The target is a helix-hairpin-helix DNA-binding motif class 1 domain-containing protein from a Myxococcales bacterium: MKPLWLMIASLTASPTLAAPALEGQVNINTAKVTDLVKLPGIGPKKAAAIVRLRERKAFTRPVQIRRIKGIGMRTYKKLLPHLTIVGDTNIKEKDCRR

The starting design is an 89-residue minibinder: SEKYIKKKLKKFVKKQIKKLIKANKNKYKKKGLDPDELELSIGDELFDPIMALAKEELKKLGVNKPSEELLDVVDKEFDKEVKKEVKKL

Predicted complex (target, then binder):
Amino acid sequence: MKPLWLMIASLTASPTLAAPALEGQVNINTAKVTDLVKLPGIGPKKAAAIVRLRERKAFTRPVQIRRIKGIGMRTYKKLLPHLTIVGDTNIKEKDCRR
Amino acid sequence: SEKYIKKKLKKFVKKQIKKLIKANKNKYKKKGLDPDELELSIGDELFDPIMALAKEELKKLGVNKPSEELLDVVDKEFDKEVKKEVKKL
């Protein structure tokens, strides 16, 4: 058994448990599928559908992703903070803090 | 009884959507949007009011904290009925 002072040391730093926090944004017109799947509620099938839809007509408004089967209003509201139609994709699942 | 609640919820949501779109028919026709854009516009306008009405109806049915499944039923019925009503415009 480890000595008691080692147990006290392990109590001095509690990592804050964070659910994977999404940081940054995804340009739905240009992002790779590997970045699209990082979005909440977006799996490979929905990511592929996003790519197919933008190839026919580029997105001019983020709400247009609701045309994709399985993306209803509730899913869209979760996505909205991470969507952009301009600029670079910089979405990242945040590592555990500290 | 879960099947009963879902059936009542679907009927209620459908009725409210028809009522609201009918009351605003002239406004929506005047926008001159194609059906796809009109559907998105109406959805953005009506979703929060319809969800609020659905939650109140669920309280009347004895459901004070609706499950995610019940909320998904509202979401699916909303999308389906809005699409249907827009085609009638």
């Amino acid at each position: 058994m480890k000595p008691l002072w080692l147990m006290i040391a392990s109590l001095t730093a509690s990592p804050t448990l964070a659910a994977p926090a999404l940081e940054g944004q995804v340009n739905i017109n240009t992002a790779k599928v590997t970045d699209l799947v990082k979005l909440p509620g977006i799996g490979p099938k929905k990511a592929a559908a996003i790519v197919r839809l933008r190839e026919r007509k580029a997105f001019t408004r983020p709400v247009q992703i609701r045309r994709i089967k399985g993306i209803g209003m509730r899913t869209y509201k979760k996505l909205l903070p991470h969507l952009t139609i301009v600029g670079d994709t910089n979405i990242k699942e945040k590592d555990c803090r500290r | 009884s879960e099947k009963y609640i879902k059936k009542k919820l679907k009927k209620f949501v459908k009725k409210q959507i028809k009522k609201l779109i009918k009351a605003n028919k002239n406004k929506y026709k005047k926008k001159g949007l194609d059906p796809d854009e009109l559907e998105l516009s109406i959805g953005d306008e009506l979703f929060d009011p319809i969800m609020a009405l659905a939650k109140e109806e669920l309280k009347k049915l004895g459901v004070n904290k609706p499950s995610e499944e019940l909320l998904d039923v509202v979401d699916k019925e909303f999308d389906k009925e809005v699409k249907k009503e827009v085609k009638k415009l």

The site on the target is strongly basic. V63, Q64, R66, R67, M73, R74, Y76 and K77 lie in helices, and R61 and G72 in loops. The binder meets it with helices 2 and 3. Every structure and outcome here is computed, and none comes from a binding experiment. Each mutant edits the binder and is compared with the template, the best design so far.

## Mutant 1: F47E

F47, in binder helix 2, rests against the target's M73. In which direction does F47E push predicted binding?

Downward. The mutant has no reliable docked position. Even at a basic site, a carboxylate is probably a poor substitute for a ring against methionine.

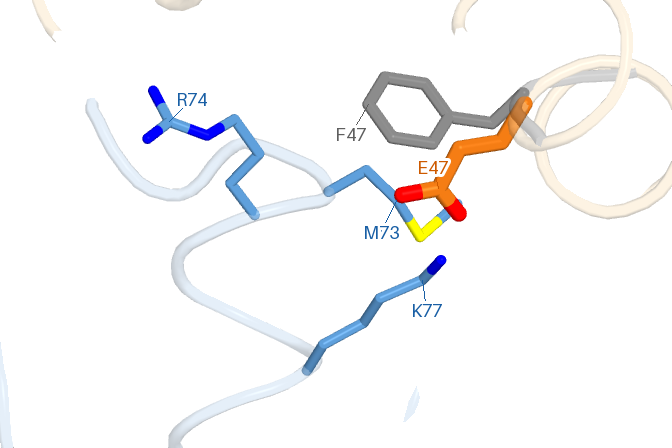
F47E laid onto the template's pose near M73, R74 and K77, with the old side chain gray, the new one orange and target residues blue. The close-ups each come from a single predicted structure, whose polar contacts are dashed; the description keeps to bonds found in a majority of the models.

## Mutant 2: L40R+D75N

L40, in helix 2, lies against the target's Q64 and R67. D75, in helix 3, touches G72 and R74 and hydrogen-bonds to the backbone of M73 and R74. Is L40R+D75N predicted to be favourable or unfavourable for binding?

Unfavourable, and the docking becomes uncertain. Both edits make the binder more positive, which may repel this site.

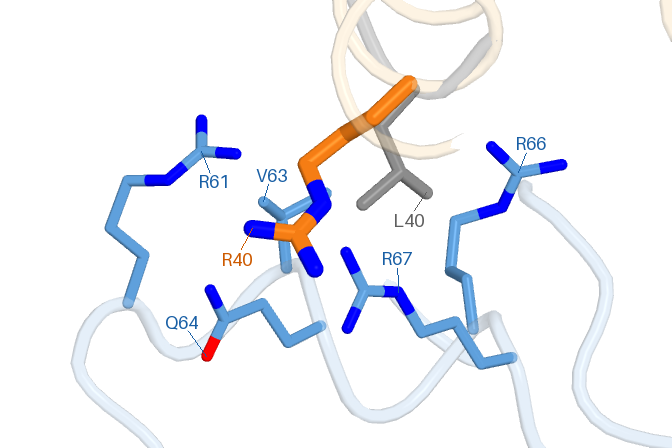
L40R laid onto the template's pose near the target's Q64 and R67.

## Mutant 3: D44E+D79T

D44, in helix 2, grazes the target's M73, while D79, in helix 3, forms a salt bridge with R66. What does D44E+D79T do to the modelled interaction?

It tightens it greatly, and this mutant becomes the template. E44 pairs with the target's R61 and leans on V63, and T79 hydrogen-bonds to R66. Glutamate's extra reach is a plausible cause, though neither edit is tested alone.

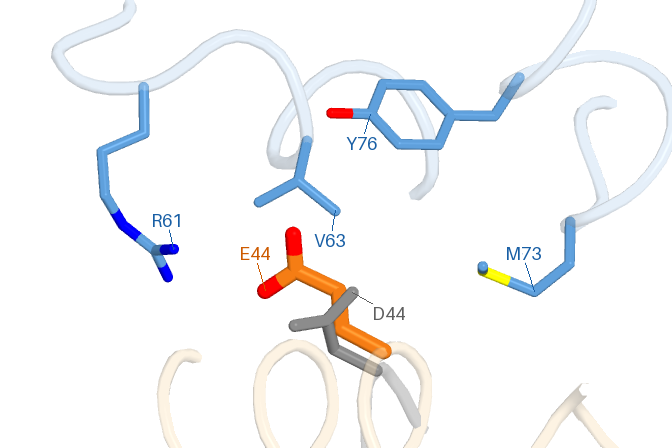
D44E with the target's R61, V63, M73 and Y76.

## Mutant 4: L71I

L71, in helix 3, sits against the target's R74. Does L71I send predicted binding up, send it down or leave it flat?

Down. I71 still touches R74, so the contacts do not explain the drop. Branching next to the backbone may suit the helix less well.

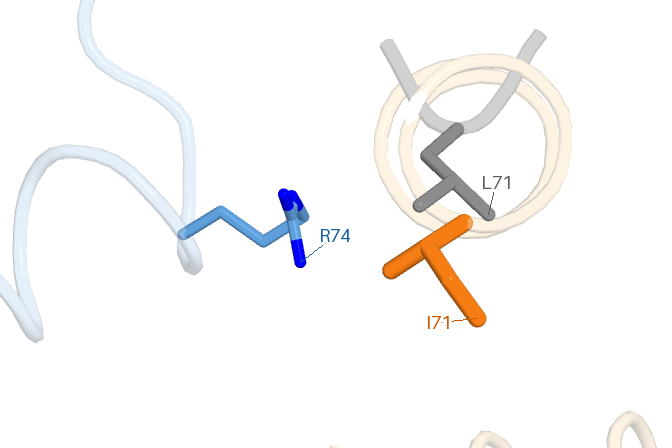
L71I beside the target's R74.

## Mutant 5: D48V+E68L

D48, in helix 2, forms a salt bridge with the target's K77, and E68, in helix 3, forms one with R74. Is D48V+E68L predicted to bind more strongly than the template?

No, far more weakly. No dependable complex emerges, presumably because hydrophobic side chains cannot replace the two charge pairs.

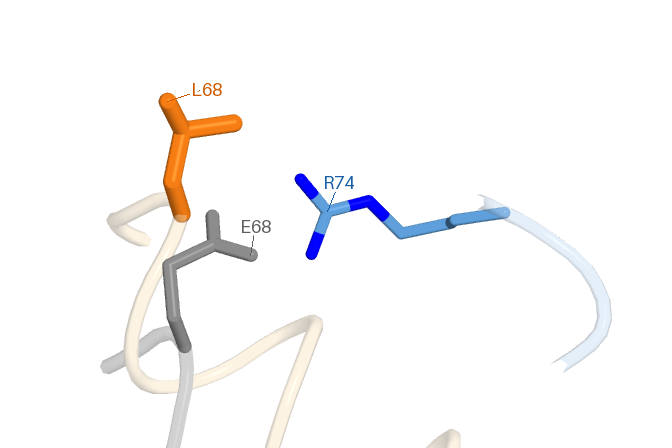
E68L beside the target's R74.

## Mutant 6: F47M+L71Y

The binder's F47 now lies against the target's M73, R74 and K77, and L71 against R74. Which way does F47M+L71Y push predicted binding?

Sharply downward. M47 touches the target's R66, M73, Y76 and K77, and Y71 stays on R74. The binder's M51 and F78 also reach M73, and E44 hydrogen-bonds to Y76. These added contacts leave the loss unexplained, though the original side chains may simply fit better.

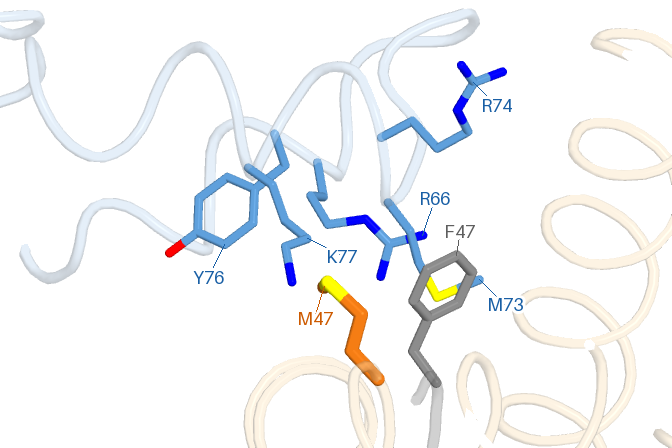
F47M among the target's R66, M73, R74, Y76 and K77.

## Mutant 7: E44D+E68P

The binder's E44 pairs with the target's R61 and touches V63, and E68 pairs with R74. Is E44D+E68P expected to help or hinder binding?

It is expected to hinder it severely, with no trustworthy docking. Aspartate may fall short of R61, while proline removes a charge and could distort helix 3.

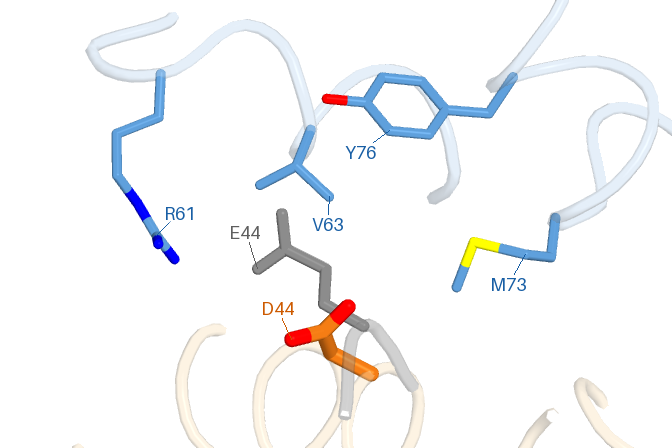
E44D near the target's R61 and V63.

## Mutant 8: E37R+L40Y

In helix 2, E37 forms salt bridges with the target's R61 and R67 and a hydrogen bond with Q64. L40 rests on V63 and Q64. What does E37R+L40Y do to the predicted interaction?

It loosens it greatly, and the binder's placement becomes uncertain. The new arginine likely repels the target's arginines, and tyrosine may be too bulky for leucine's place.

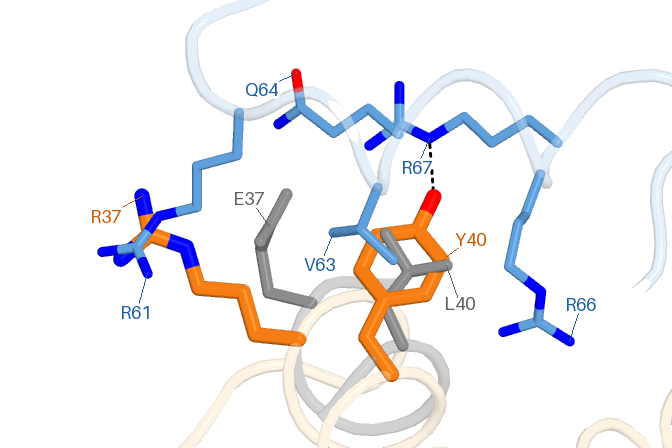
E37R+L40Y near the target's R61, V63, Q64 and R67.

## Mutant 9: S41T

S41, in helix 2, makes no lasting contact with the target. With S41T, is predicted binding up, down or flat?

Up, and the edit joins the template. T41 hydrogen-bonds to the target's R61, and the binder's F78 now meets M73. The added methyl group may hold the hydroxyl in a useful orientation.

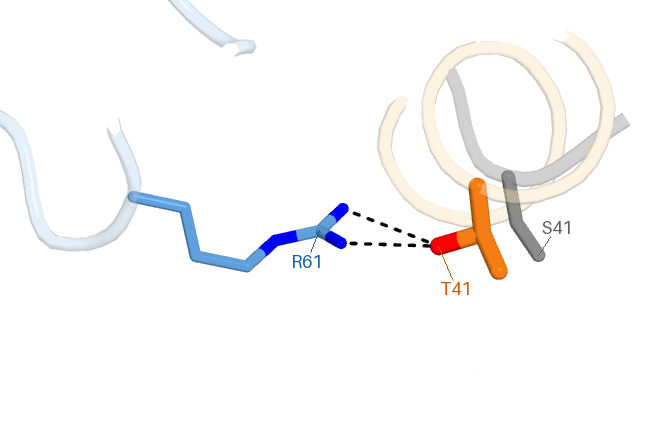
S41T beside the target's R61.

## Mutant 10: F47Y+L71I

The binder's F47 contacts the target's M73, R74 and K77, and L71 contacts R74. Is F47Y+L71I a stronger binder than the template in the prediction?

No, it is weaker. Y47 keeps M73 and K77 but loses R74, which I71 still touches. The binder's E44 gains Y76 but loses its bridge to R61, and D75 loses G72 and its bond to the M73 backbone. The interface seems to shift, but L71I is already a setback alone, so tyrosine's share is unclear.

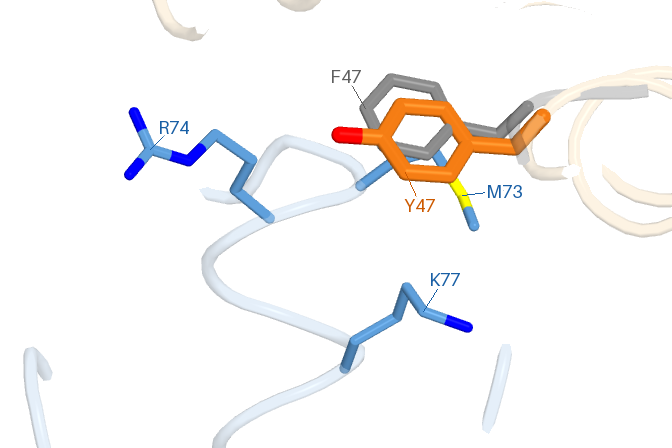
F47Y with the target's M73, R74 and K77.

## Mutant 11: E37A

The binder's E37 pairs with the target's R61 and R67 and hydrogen-bonds to Q64. In which direction does E37A move predicted binding?

Downward. A37 only brushes R61. The likely cost is three polar interactions lost with nothing to make up for them.

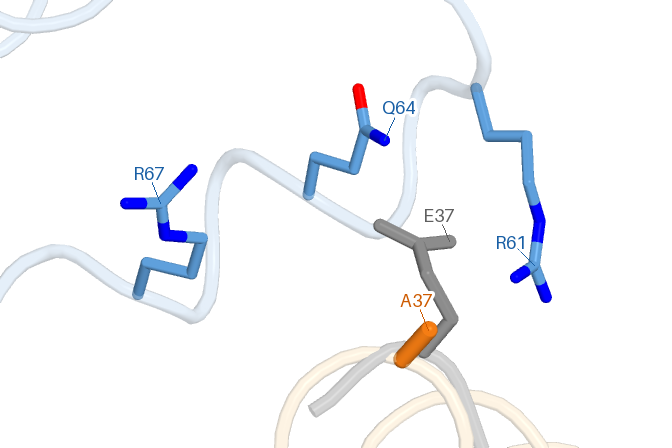
E37A near the target's R61, Q64 and R67.

## Mutant 12: N24R+E37A+G43E

N24, in helix 1, has no persistent contact with the target. In helix 2, E37 engages the target's R61, Q64 and R67, and G43 skims M73. Is N24R+E37A+G43E favourable or unfavourable for predicted binding?

Favourable, and all three edits enter the template. E43 forms a salt bridge with the target's R66 and lies against M73. A37 hydrogen-bonds to R61 through backbone, while R24 makes no lasting contact. The binder's D36 and E39 now pair with R67, and D36 adds a backbone hydrogen bond to it.

These neighbouring acids may compensate for losing E37. G43E is a plausible contributor, since glutamate also suits a helix better than glycine does, but no mutant isolates it.

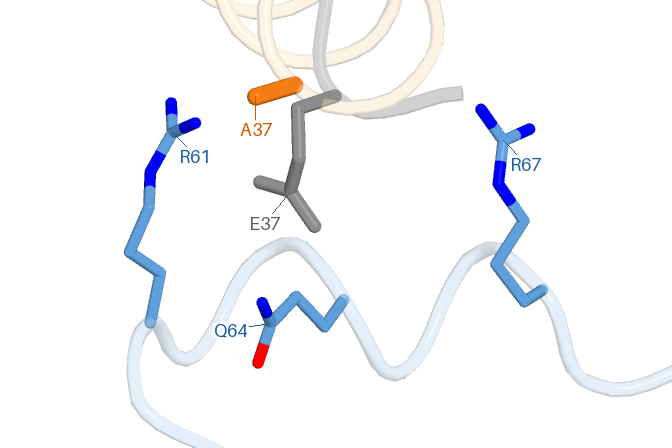
E37A in the triple mutant, with the target's R61, Q64 and R67.

## Mutant 13: E39Y

E39, in helix 2, forms a salt bridge with the target's R67. What does E39Y do to the computed interaction?

It loosens it greatly. Y39 hydrogen-bonds to the target's R66 instead, apparently a poor exchange for the charge pair.

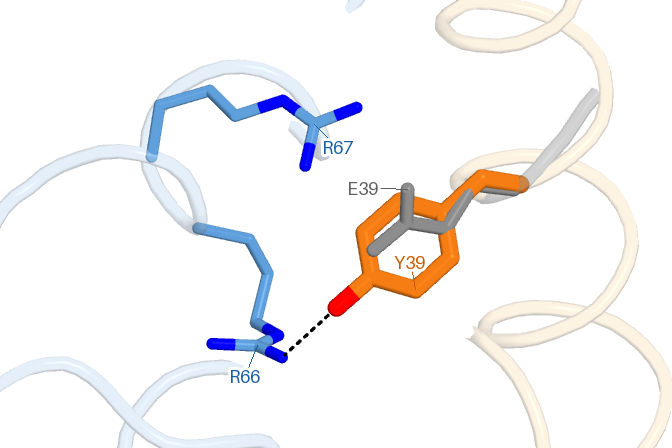
E39Y with the target's R66 and R67.

## Mutant 14: D48F+D75Y

The binder's D48 pairs with the target's K77. D75 nestles against G72, M73 and R74, bonding to the backbone of the last two. Does D48F+D75Y leave predicted binding up, down or flat?

Far down, with no convincing bound arrangement. Two charges go, and tyrosine probably cannot reproduce a compact carboxylate's grip on the backbone.

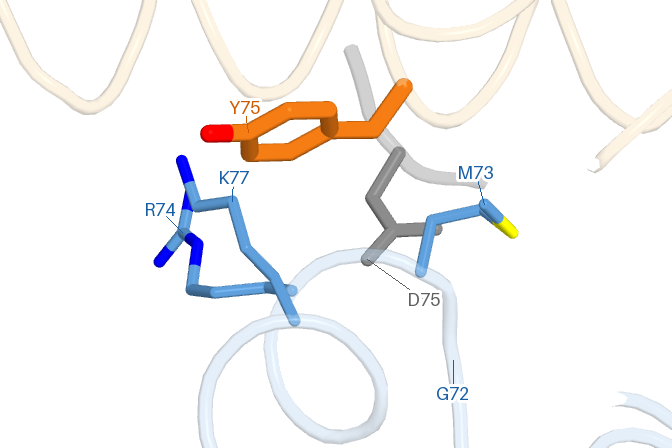
D75Y near the target's G72, M73 and R74.

## Mutant 15: E43D+D48Y

The binder's E43 pairs with the target's R66 and touches M73, and D48 pairs with K77. Is E43D+D48Y expected to bind more strongly than the template?

No, much more weakly, and its docking is unresolved. Aspartate may be too short to reach R66, and tyrosine cannot form a salt bridge with K77. Either could be responsible.

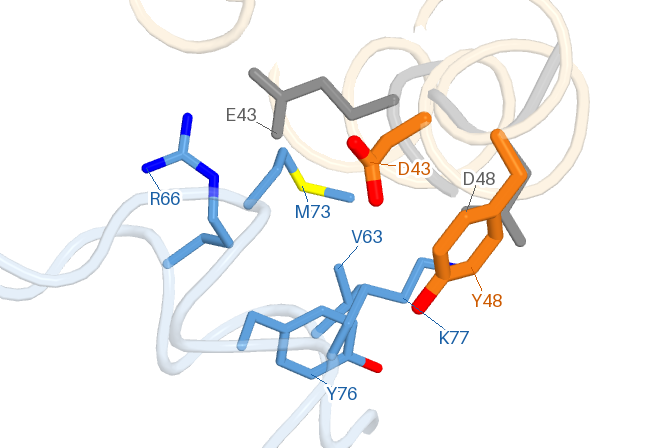
E43D+D48Y laid onto the template's pose near the target's R66, M73 and K77.

## Mutant 16: E39A

The binder's E39 pairs with the target's R67. Which way does E39A push predicted binding?

Downward. A39 hardly reaches R67. Alanine and tyrosine both lose the bridge and both do worse, which suggests that the charge matters here.

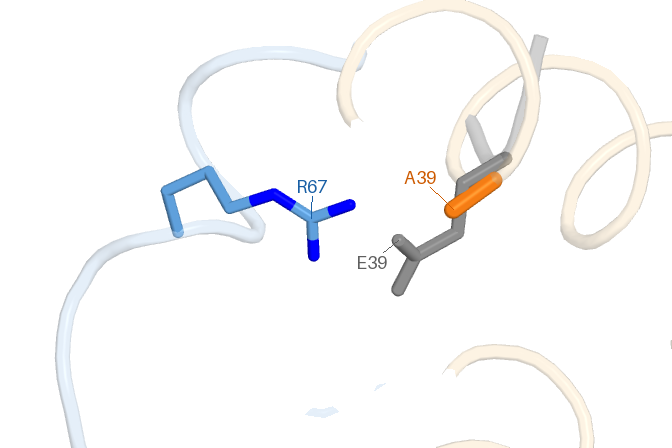
E39A beside the target's R67.

## What this target wants

The best design is mutant 12, which carries N24R+E37A+S41T+G43E+D44E+D79T. It has a confidently modelled interface and is predicted to bind far better than the start.

Its sequence is: SEKYIKKKLKKFVKKQIKKLIKARKNKYKKKGLDPDALELTIEEELFDPIMALAKEELKKLGVNKPSEELLDVVDKEFTKEVKKEVKKL

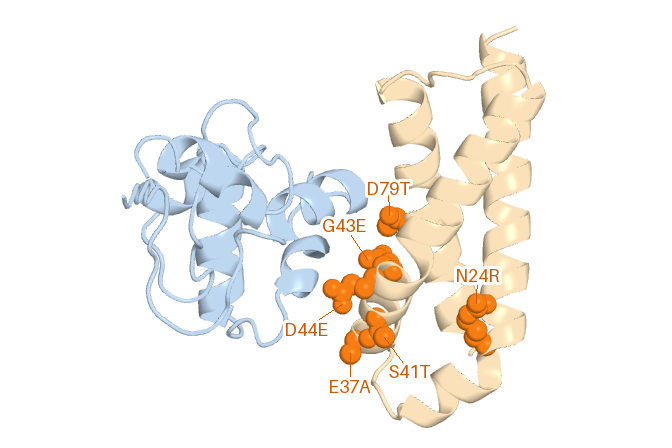
The final complex, with the target pale blue, the binder pale orange and side chains that differ from the start as orange spheres.

The predictions favour acids placed to meet the target's positive charges. Binder D36 and E39 meet R67, E43 meets R66, E44 meets R61, D48 meets K77, and E68 and D72 meet R74. Glutamate's length appears useful at 43 and 44, although that evidence comes from combined edits. Small polar side chains add hydrogen bonds, T41 to the target's R61 and D75 to the backbone of M73 and R74.

Between these polar contacts, the predictions favour keeping the original hydrophobic side chains. Binder L40 lies on the target's V63, Q64 and R67, F47 and F78 on M73, and M51 and L71 on R74.

They argue against adding positive charge at the interface, replacing F47 or L71, and trading paired acids for hydrophobic or aromatic residues. An acid such as E37 appears dispensable only when other contacts make up for it.